This study guide concerns a bacterial transcriptional regulator of the HxlR family, from Pseudomonadota; the sequence shown may be one domain of it. Proteins of this family typically bind DNA through a winged-helix fold and switch genes on or off.

Target sequence: MDNNEEEASASQPAPTAAAARRPIMRLLEQLGRKGTLRILWELRDGVPQSFRALRTSTEDMSPSVLNDRLKELRAAGIVELSGAGYVLTEAGGELVKRLTPLNQWANRWFE

The binder is a 79-residue minibinder. Its starting design is the first parent sequence, meaning the best design so far, against which each new design is compared.

Starting binder sequence: SLEEEAAGAGVFHVRMLRAIFSVLISQAERLGDAAEVSAEELRALYERILRRWARENRERNAQLTPEEREARRERNRRQ

The site on the target is mostly helical. One stretch runs from I24 to G32, a second from T36 to W41, and a third from L99 to F110. Leucines, M25, W41, W105 and F110 give it an oily character. Around them lie positive residues (R22, R33, K34, R38) and negative ones (E29, E59, D60). The binder faces this surface mainly with its helices 2 and 3. All structures here are computed models, and each outcome is a model's estimate of how well the interface holds together, not a measurement.

## E to A at position 36

E36 sits in a binder loop. Its backbone hydrogen-bonds to the target's R22, and its side chain rests against the same residue. The replacement is alanine, which removes the acid. Say whether E36A hurts or helps the binder's predicted binding to the target.

Result: Neither, by prediction. The parent sequence stays as it is. A36 keeps the backbone hydrogen bond but loses the side-chain contact with R22. Elsewhere, the binder's R60 gains a hydrogen bond to the backbone of the target's D60. The likely reason is that the backbone bond, which needs no particular side chain, survives the edit.

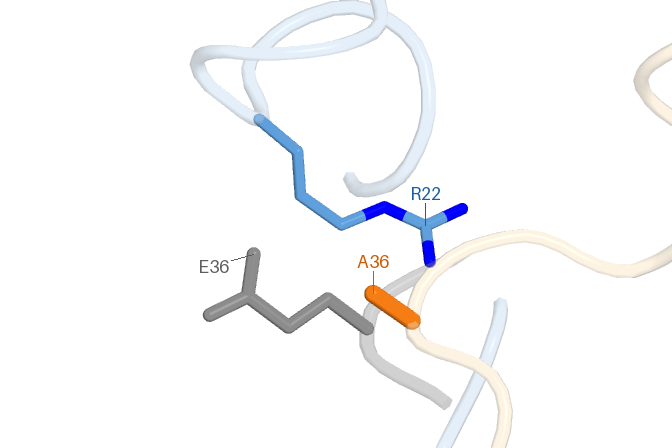
Close-up of E36A, with the old side chain in gray, the new one in orange and the target's R22 in blue. Dashes in these pictures mark polar contacts in a single prediction; the text follows the consensus of the predictions, so the two can differ.

## I to N at position 49

I49 lies on binder helix 3, where its oily side chain sits against the target's G32. The replacement, asparagine, is polar. Summarise the predicted binding consequence of the I49N variant for the target.

Result: Greatly reduced binding, by prediction. The parent sequence is kept. The model does not place N49 reliably, so its new contacts cannot be read. A plausible reason is that a polar side chain is a poor substitute for an oily one here.

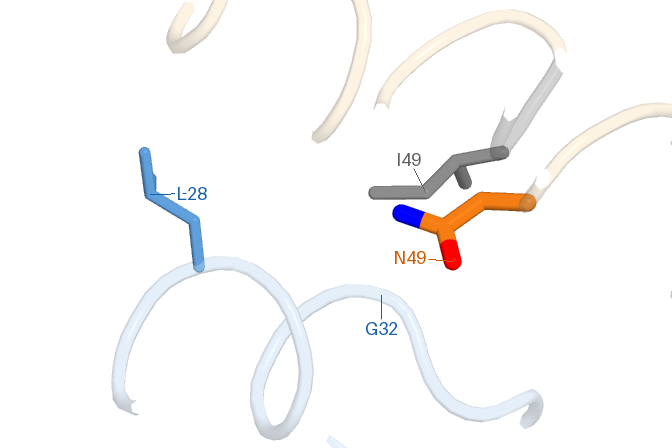
Close-up of I49N with the target's L28 and G32.

## R to Q at position 75

R75 is on binder helix 4 and only grazes the target's E59. The replacement, glutamine, is polar but uncharged. Does R75Q sacrifice predicted binding strength?

Result: No, the predicted strength is preserved, and the parent sequence does not change. Q75 grazes E59 just as lightly. The positive charge probably contributes little when the contact is this slight.

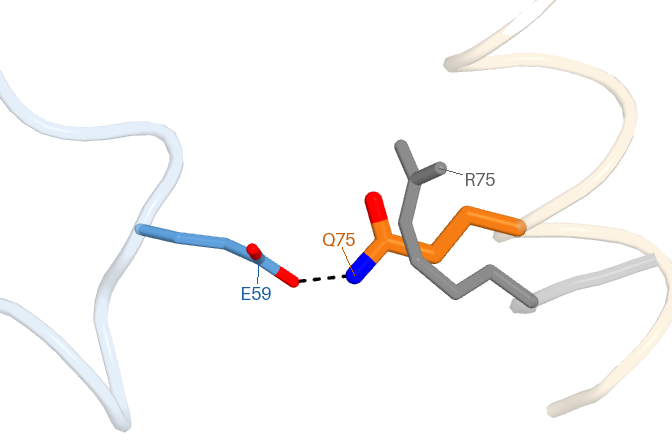
Close-up of R75Q with the target's E59.

## R to S at position 18

R18, on binder helix 2, makes marginal contact with the target's F110. Serine is much smaller and carries no charge. Say whether R18S hurts or helps the binder's expected binding to the target.

Result: Neither is expected, and the parent sequence carries on unchanged. S18 is still only marginally in contact with F110. With so little contact to begin with, the loss of size and charge probably costs little.

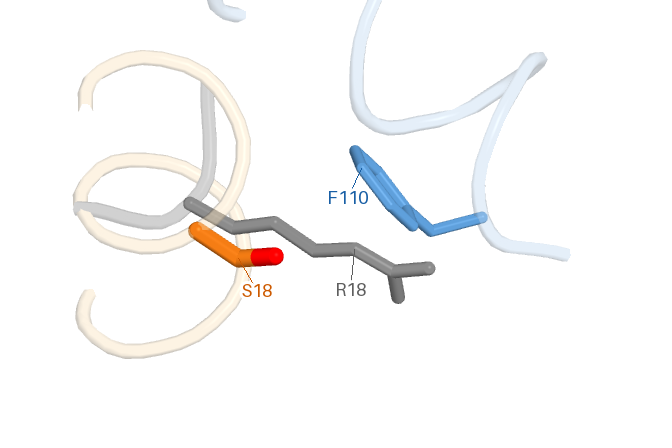
Close-up of R18S with the target's F110.

## R to E at position 60

R60, on binder helix 3, has a mixed setting. It forms a salt bridge with the target's D60, but it also lies close to the target's K34, another positive charge. Glutamate reverses the charge. Summarise the predicted binding consequence of the R60E variant for the target.

Result: Enhanced binding, by prediction. R60E becomes the new parent sequence. E60 gives up the bond to D60 and forms a salt bridge with K34 instead. Meanwhile the binder's R52 comes close to the target's R33, a like charge, and E36 loses its backbone bond to R22. The gain probably comes from replacing repulsion at K34 with attraction.

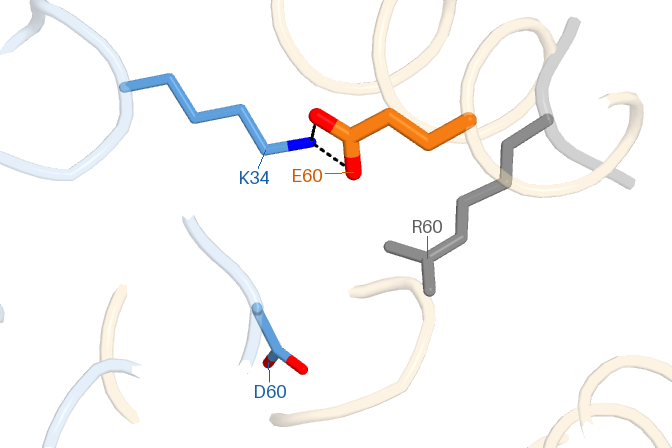
Close-up of R60E with the target's K34 and D60.

## L to I at position 45

L45, on binder helix 3, touches the target's M25, L28 and E29. Isoleucine has the same number of atoms and is just as oily, but it branches closer to the backbone. Does L45I sacrifice predicted binding strength?

Result: Yes, much of the predicted strength is sacrificed. The parent sequence stays. I45 keeps M25 but loses L28 and E29. Two contacts appear elsewhere, a backbone bond from E36 to R22 and a salt bridge from R75 to E59, without making up the loss. Since oiliness barely changes, side-chain shape is the likelier cause.

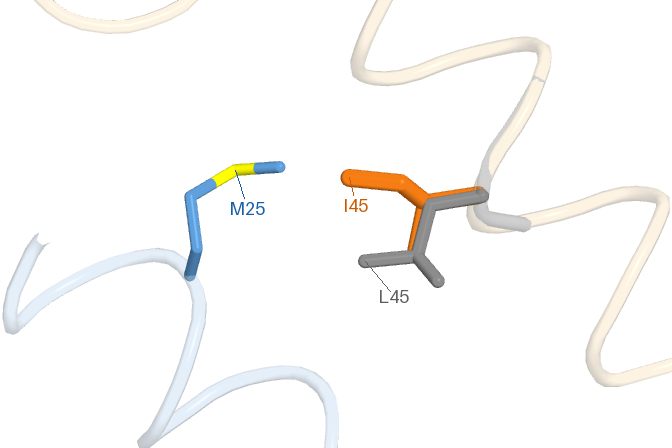
Close-up of L45I with the target's M25, the old binder laid onto the new pose.

## R to D at position 52

R52, on binder helix 3, now lies near the target's R33, positive beside positive. Aspartate is shorter and negative. Say whether R52D hurts or helps the binder's modelled binding to the target.

Result: Neither, according to the model, and the parent sequence is retained. D52 holds no steady contact with the target. Other binder residues gain some: M16 meets L37, E36 regains its backbone bond to R22, and R72 touches D60. The repulsion is gone, but D52 forms no attraction in its place, which may be why little changes.

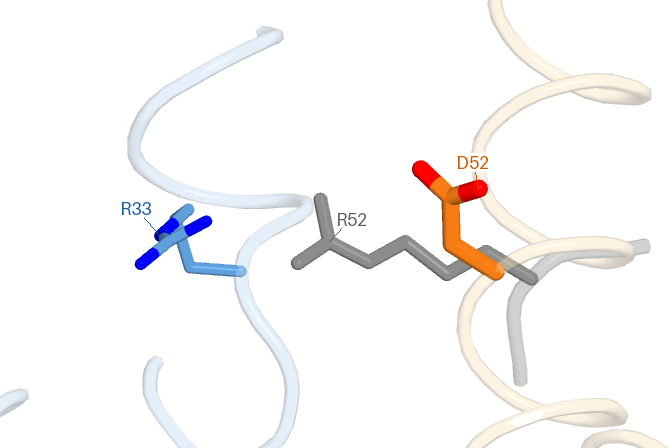
Close-up of R52D with the target's R33.

## E to D at position 60

E60 holds its salt bridge with the target's K34. Aspartate carries the same negative charge on a side chain one carbon shorter. Summarise the predicted binding consequence of the E60D variant for the target.

Result: Essentially unaltered binding, by prediction. The parent sequence keeps its glutamate. D60 on the binder still pairs with K34, while E36 regains its backbone bond to R22 and R75 forms a salt bridge with E59. The shared charge is the likely reason the two acids perform alike.

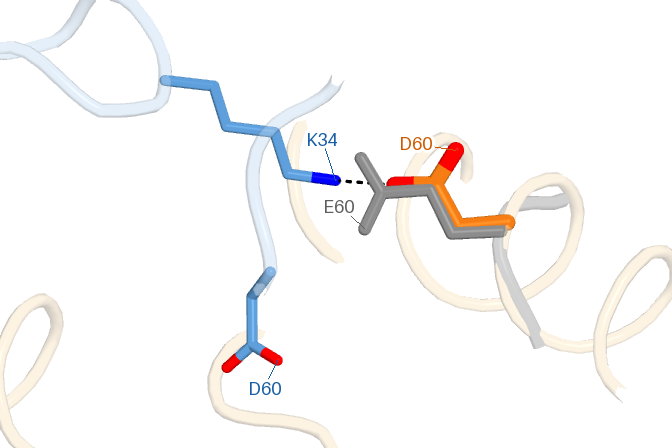
Close-up of E60D with the target's K34 and D60, the old binder laid onto the new pose.

## I to M at position 49

Position 49 comes up again, with I49 still against the target's G32. Methionine is oily too, but longer, unbranched and more flexible. Does I49M sacrifice predicted binding strength?

Result: Yes, a large share of the predicted strength is sacrificed, so the parent sequence stays. M49 still touches G32, and E36 regains its backbone bond to R22, though L45 loses E29. These contacts do not explain so large a drop. One possibility is that the longer side chain fits poorly in a space that suits isoleucine.

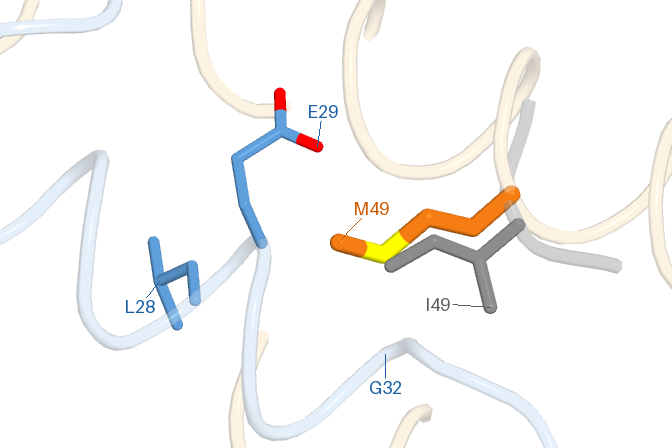
Close-up of I49M with the target's L28, E29 and G32.

## S to F at position 22

S22, on binder helix 2, only brushes the target's W109 and F110. Phenylalanine is a large, oily, aromatic replacement. Say whether S22F hurts or helps the binder's predicted binding to the target.

Result: It is predicted to do neither, and the parent sequence remains in place. F22 does make fuller contact, reaching the target's W105 and F110. The contacts do not show why this brings no gain; more touching surface evidently need not mean a better prediction.

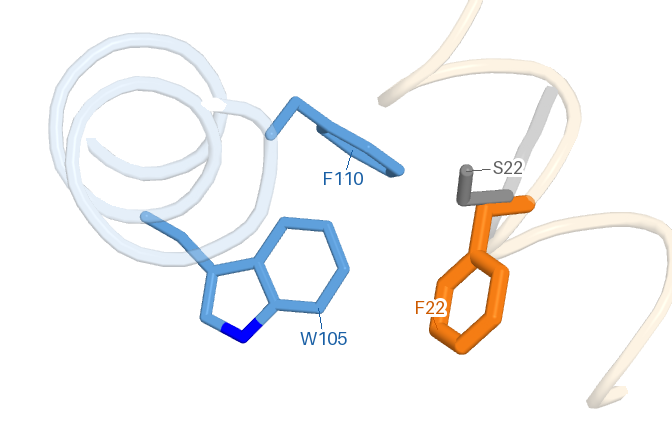
Close-up of S22F with the target's W105 and F110.

## E to D at position 36

In the current parent sequence, E36 has only a faint contact, with the target's R21. Aspartate keeps the negative charge but is shorter. Summarise the predicted binding consequence of the E36D variant for the target.

Result: Unaltered binding, by prediction, and no change of parent sequence. D36 forms a backbone hydrogen bond to R22 and rests against it, and the neighbouring V37 touches R22 as well. As with alanine here, the outcome hardly moves, so this loop position probably has little influence.

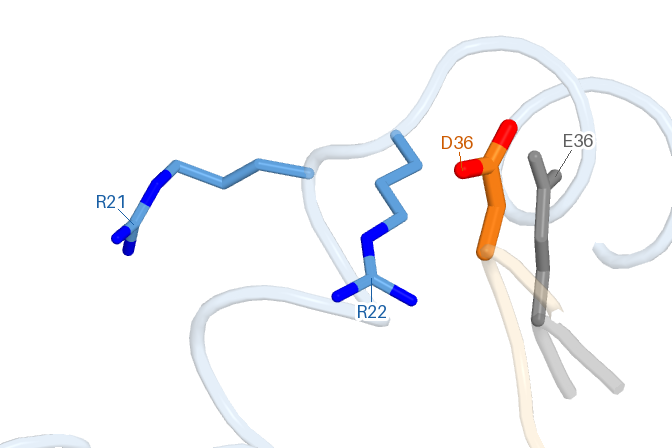
Close-up of E36D with the target's R21 and R22.

## H to Q at position 13

H13, on binder helix 2, lies against the target's R38. Glutamine replaces the ring with a flexible, uncharged chain that can hydrogen-bond. Does H13Q sacrifice predicted binding strength?

Result: No, the predicted strength improves, and H13Q becomes the new parent sequence. The Q13 side chain hydrogen-bonds to the backbone of the target's G35 and touches both G35 and R38. Elsewhere, E36 and V37 gain contact with R22, R75 forms a salt bridge with E59, and L45 loses E29. The new bond to G35 is a likely contributor, though the other shifts may matter too.

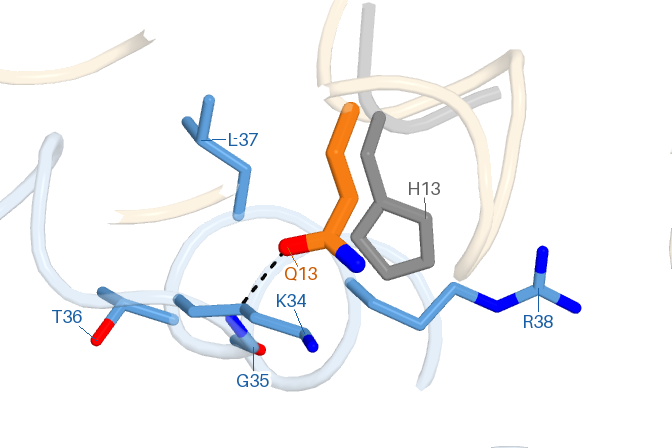
Close-up of H13Q with the target's K34, G35, T36, L37 and R38.

## Q to K at position 13

Q13 now holds the backbone of G35 and touches G35 and R38 on the target. Lysine is also long and flexible, but positively charged. Say whether Q13K hurts or helps the binder's predicted binding to the target.

Result: It is predicted to hurt, and badly. The parent sequence keeps its glutamine. K13 gains a salt bridge with the target's D60 and still touches R38, but it loses G35. Nearby, F12 loses L37 and R38, and M16 loses L102. A positive charge beside the positive R38 is probably unwelcome, and one salt bridge does not make up for it.

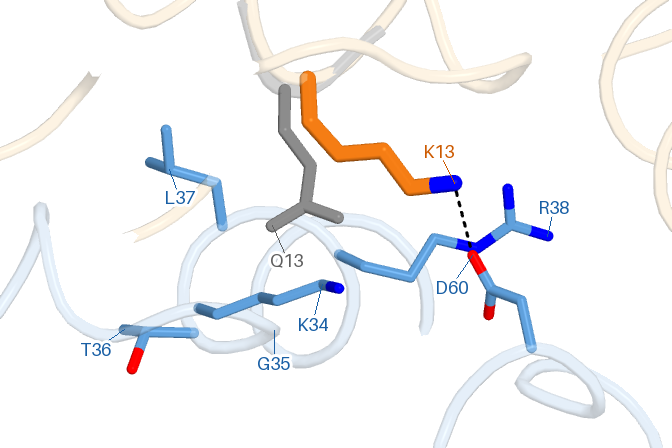
Close-up of Q13K with the target's K34, G35, T36, L37, R38 and D60.

## L to W at position 24

The binder's L24, on helix 2, sits against the target's L28. Tryptophan is far larger and aromatic. Summarise the predicted binding consequence of the L24W variant for the target.

Result: Unaltered binding, by prediction, with the parent sequence retained. W24 keeps L28 and adds the target's I24. The binder's I20 gains L37 and L45 gains E29, while M16 loses L102. Both side chains can make oily contact with L28, which may be why the position tolerates the change.

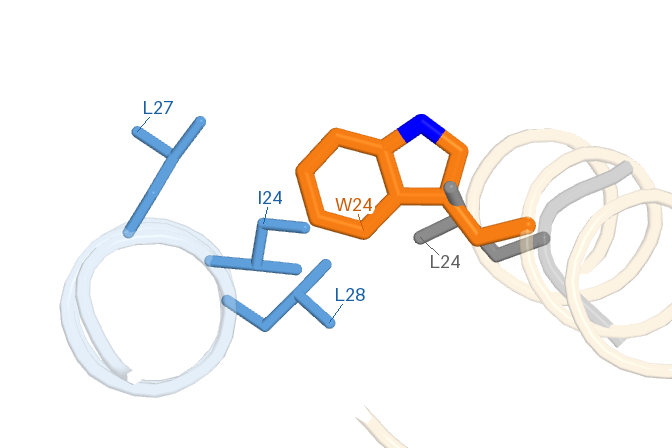
Close-up of L24W with the target's I24, L27 and L28.

## R to Q at position 48

R48, on binder helix 3, forms a salt bridge with the target's E29. Glutamine removes the positive charge and is shorter. Does R48Q sacrifice predicted binding strength?

Result: No, the predicted strength is preserved, and the parent sequence is unchanged. Q48 loses E29 and makes only a faint contact with the target's P15. Charged groups pay a price for giving up water, so this salt bridge may bring little net benefit.

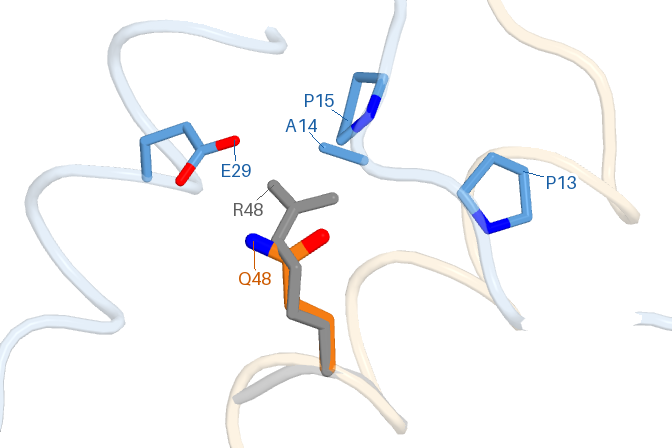
Close-up of R48Q with the target's P13, A14, P15 and E29, the old binder laid onto the new pose.

## F to D at position 12

F12, on binder helix 2, spreads its aromatic ring across the target's L37, R38 and W41. Aspartate is small and negative. Say whether F12D hurts or helps the binder's predicted binding to the target.

Result: It is predicted to hurt, and the parent sequence stays. D12 keeps no steady contact with the target. M16 loses L99 and L102, A19 loses W105, and only I20 gains, touching L37. A small acid cannot replace the oily contact the ring makes, which probably accounts for much of the loss.

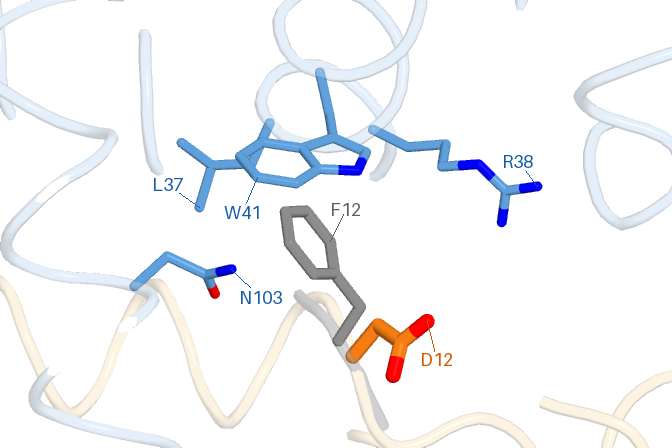
Close-up of F12D with the target's L37, R38, W41 and N103.

## L to Q at position 17

L17, on binder helix 2, sits against the target's L37, oily against oily. Glutamine is longer and polar. Summarise the predicted binding consequence of the L17Q variant for the target.

Result: Reduced binding, by prediction. The parent sequence keeps its leucine. Q17 makes only slight contact with L28, L31, G32 and L37. Q13 shifts too: its side chain bonds to the backbones of L31 and L37 and touches L37, but leaves R38. I20 loses L99 and V37 loses R22. A polar group among leucines is the likely problem.

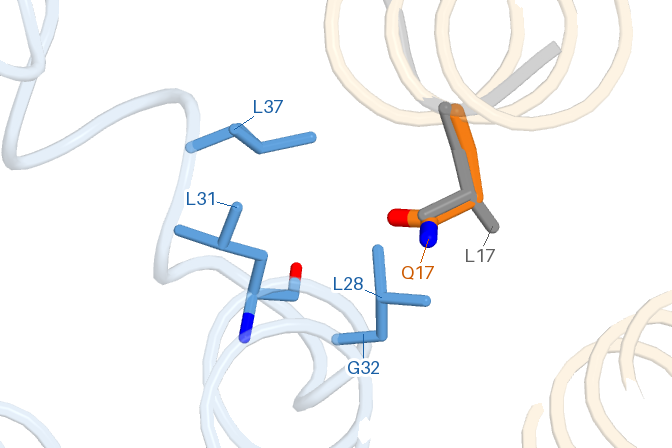
Close-up of L17Q with the target's L28, L31, G32 and L37.

## L to F at position 42

L42, on binder helix 3, makes faint contact with the target's M25 and L28. Phenylalanine is larger and aromatic, and still oily. Does L42F sacrifice predicted binding strength?

Result: No, the predicted strength is preserved, though not improved, and the parent sequence stands. F42 touches the target's I24, M25 and L28 more fully, and E36 gains contact with R22, while E56 loses K34. The lost contact may offset some of the gain, but the contacts do not settle the matter.

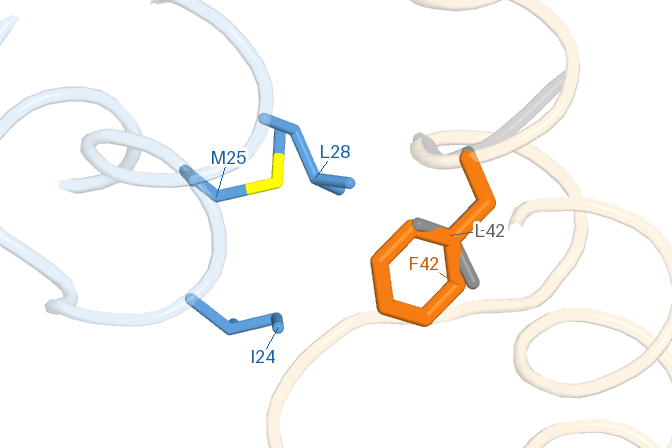
Close-up of L42F with the target's I24, M25 and L28, the old binder laid onto the new pose.

## R to S at position 18, in the current parent

This replacement returns in a changed background. R18 now rests more firmly against the target's F110, so there is more contact to lose. Say whether R18S hurts or helps the binder's predicted binding to the target.

Result: Neither, by prediction, and the parent sequence stays. S18 has no steady contact with the target, yet the outcome hardly changes. R18's contact with F110 therefore seems to add little, as in the earlier background.

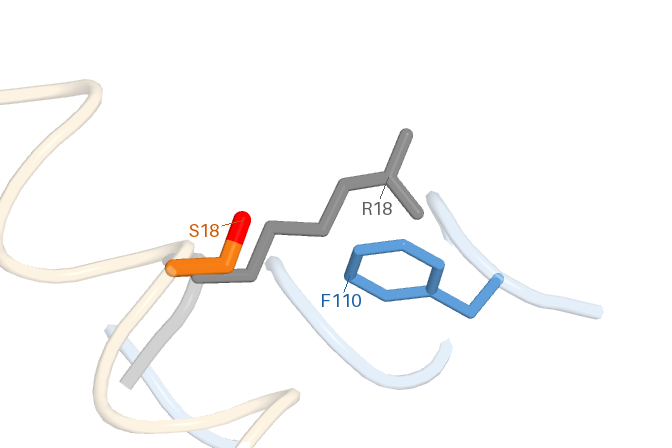
Close-up of R18S with the target's F110.

## The final sequence

The best design carries two replacements, R60E and H13Q. Each is a plain predicted improvement on its own parent sequence, and together they put the final design far ahead of the starting one by prediction.

Final binder sequence: SLEEEAAGAGVFQVRMLRAIFSVLISQAERLGDAAEVSAEELRALYERILRRWARENREENAQLTPEEREARRERNRRQ

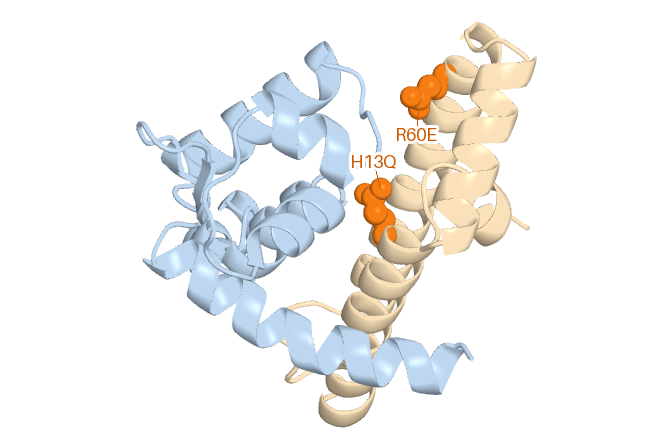
The whole final complex, with the target in pale blue, the binder in pale orange and the side chains that differ from the start as orange spheres.

## What this target wants from a binder

The predictions favor an oily core on binder helices 2 and 3. F12 covers the target's L37, R38 and W41, L17 meets L37, L45 meets M25 and L28, and I49 meets G32. Polar replacements at 12, 17 and 49 are all predicted to weaken binding. Shape appears to matter too: isoleucine at 45 and methionine at 49 are both predicted to cost a great deal despite being oily.

Near the target's K34, the predictions favor an acid at position 60. Glutamate and aspartate perform alike there, and both are favored over the original arginine. At position 13, near G35 and R38, they favor an uncharged side chain that can hydrogen-bond: glutamine improves on histidine, while lysine does great harm.

Other positions look more forgiving. Larger aromatics at 22, 24 and 42 add contact without a predicted gain, and the changes tried at 18, 36, 48, 52 and 75 leave the outcome about the same. Some contacting residues, such as M16, I20 and W53, are never replaced, so their importance remains open.

The predictions therefore favor protecting the well-fitted oily core, matching charge at its edge, and avoiding positive charge at positions 13 and 60. They do not favor adding bulk simply to gain contact.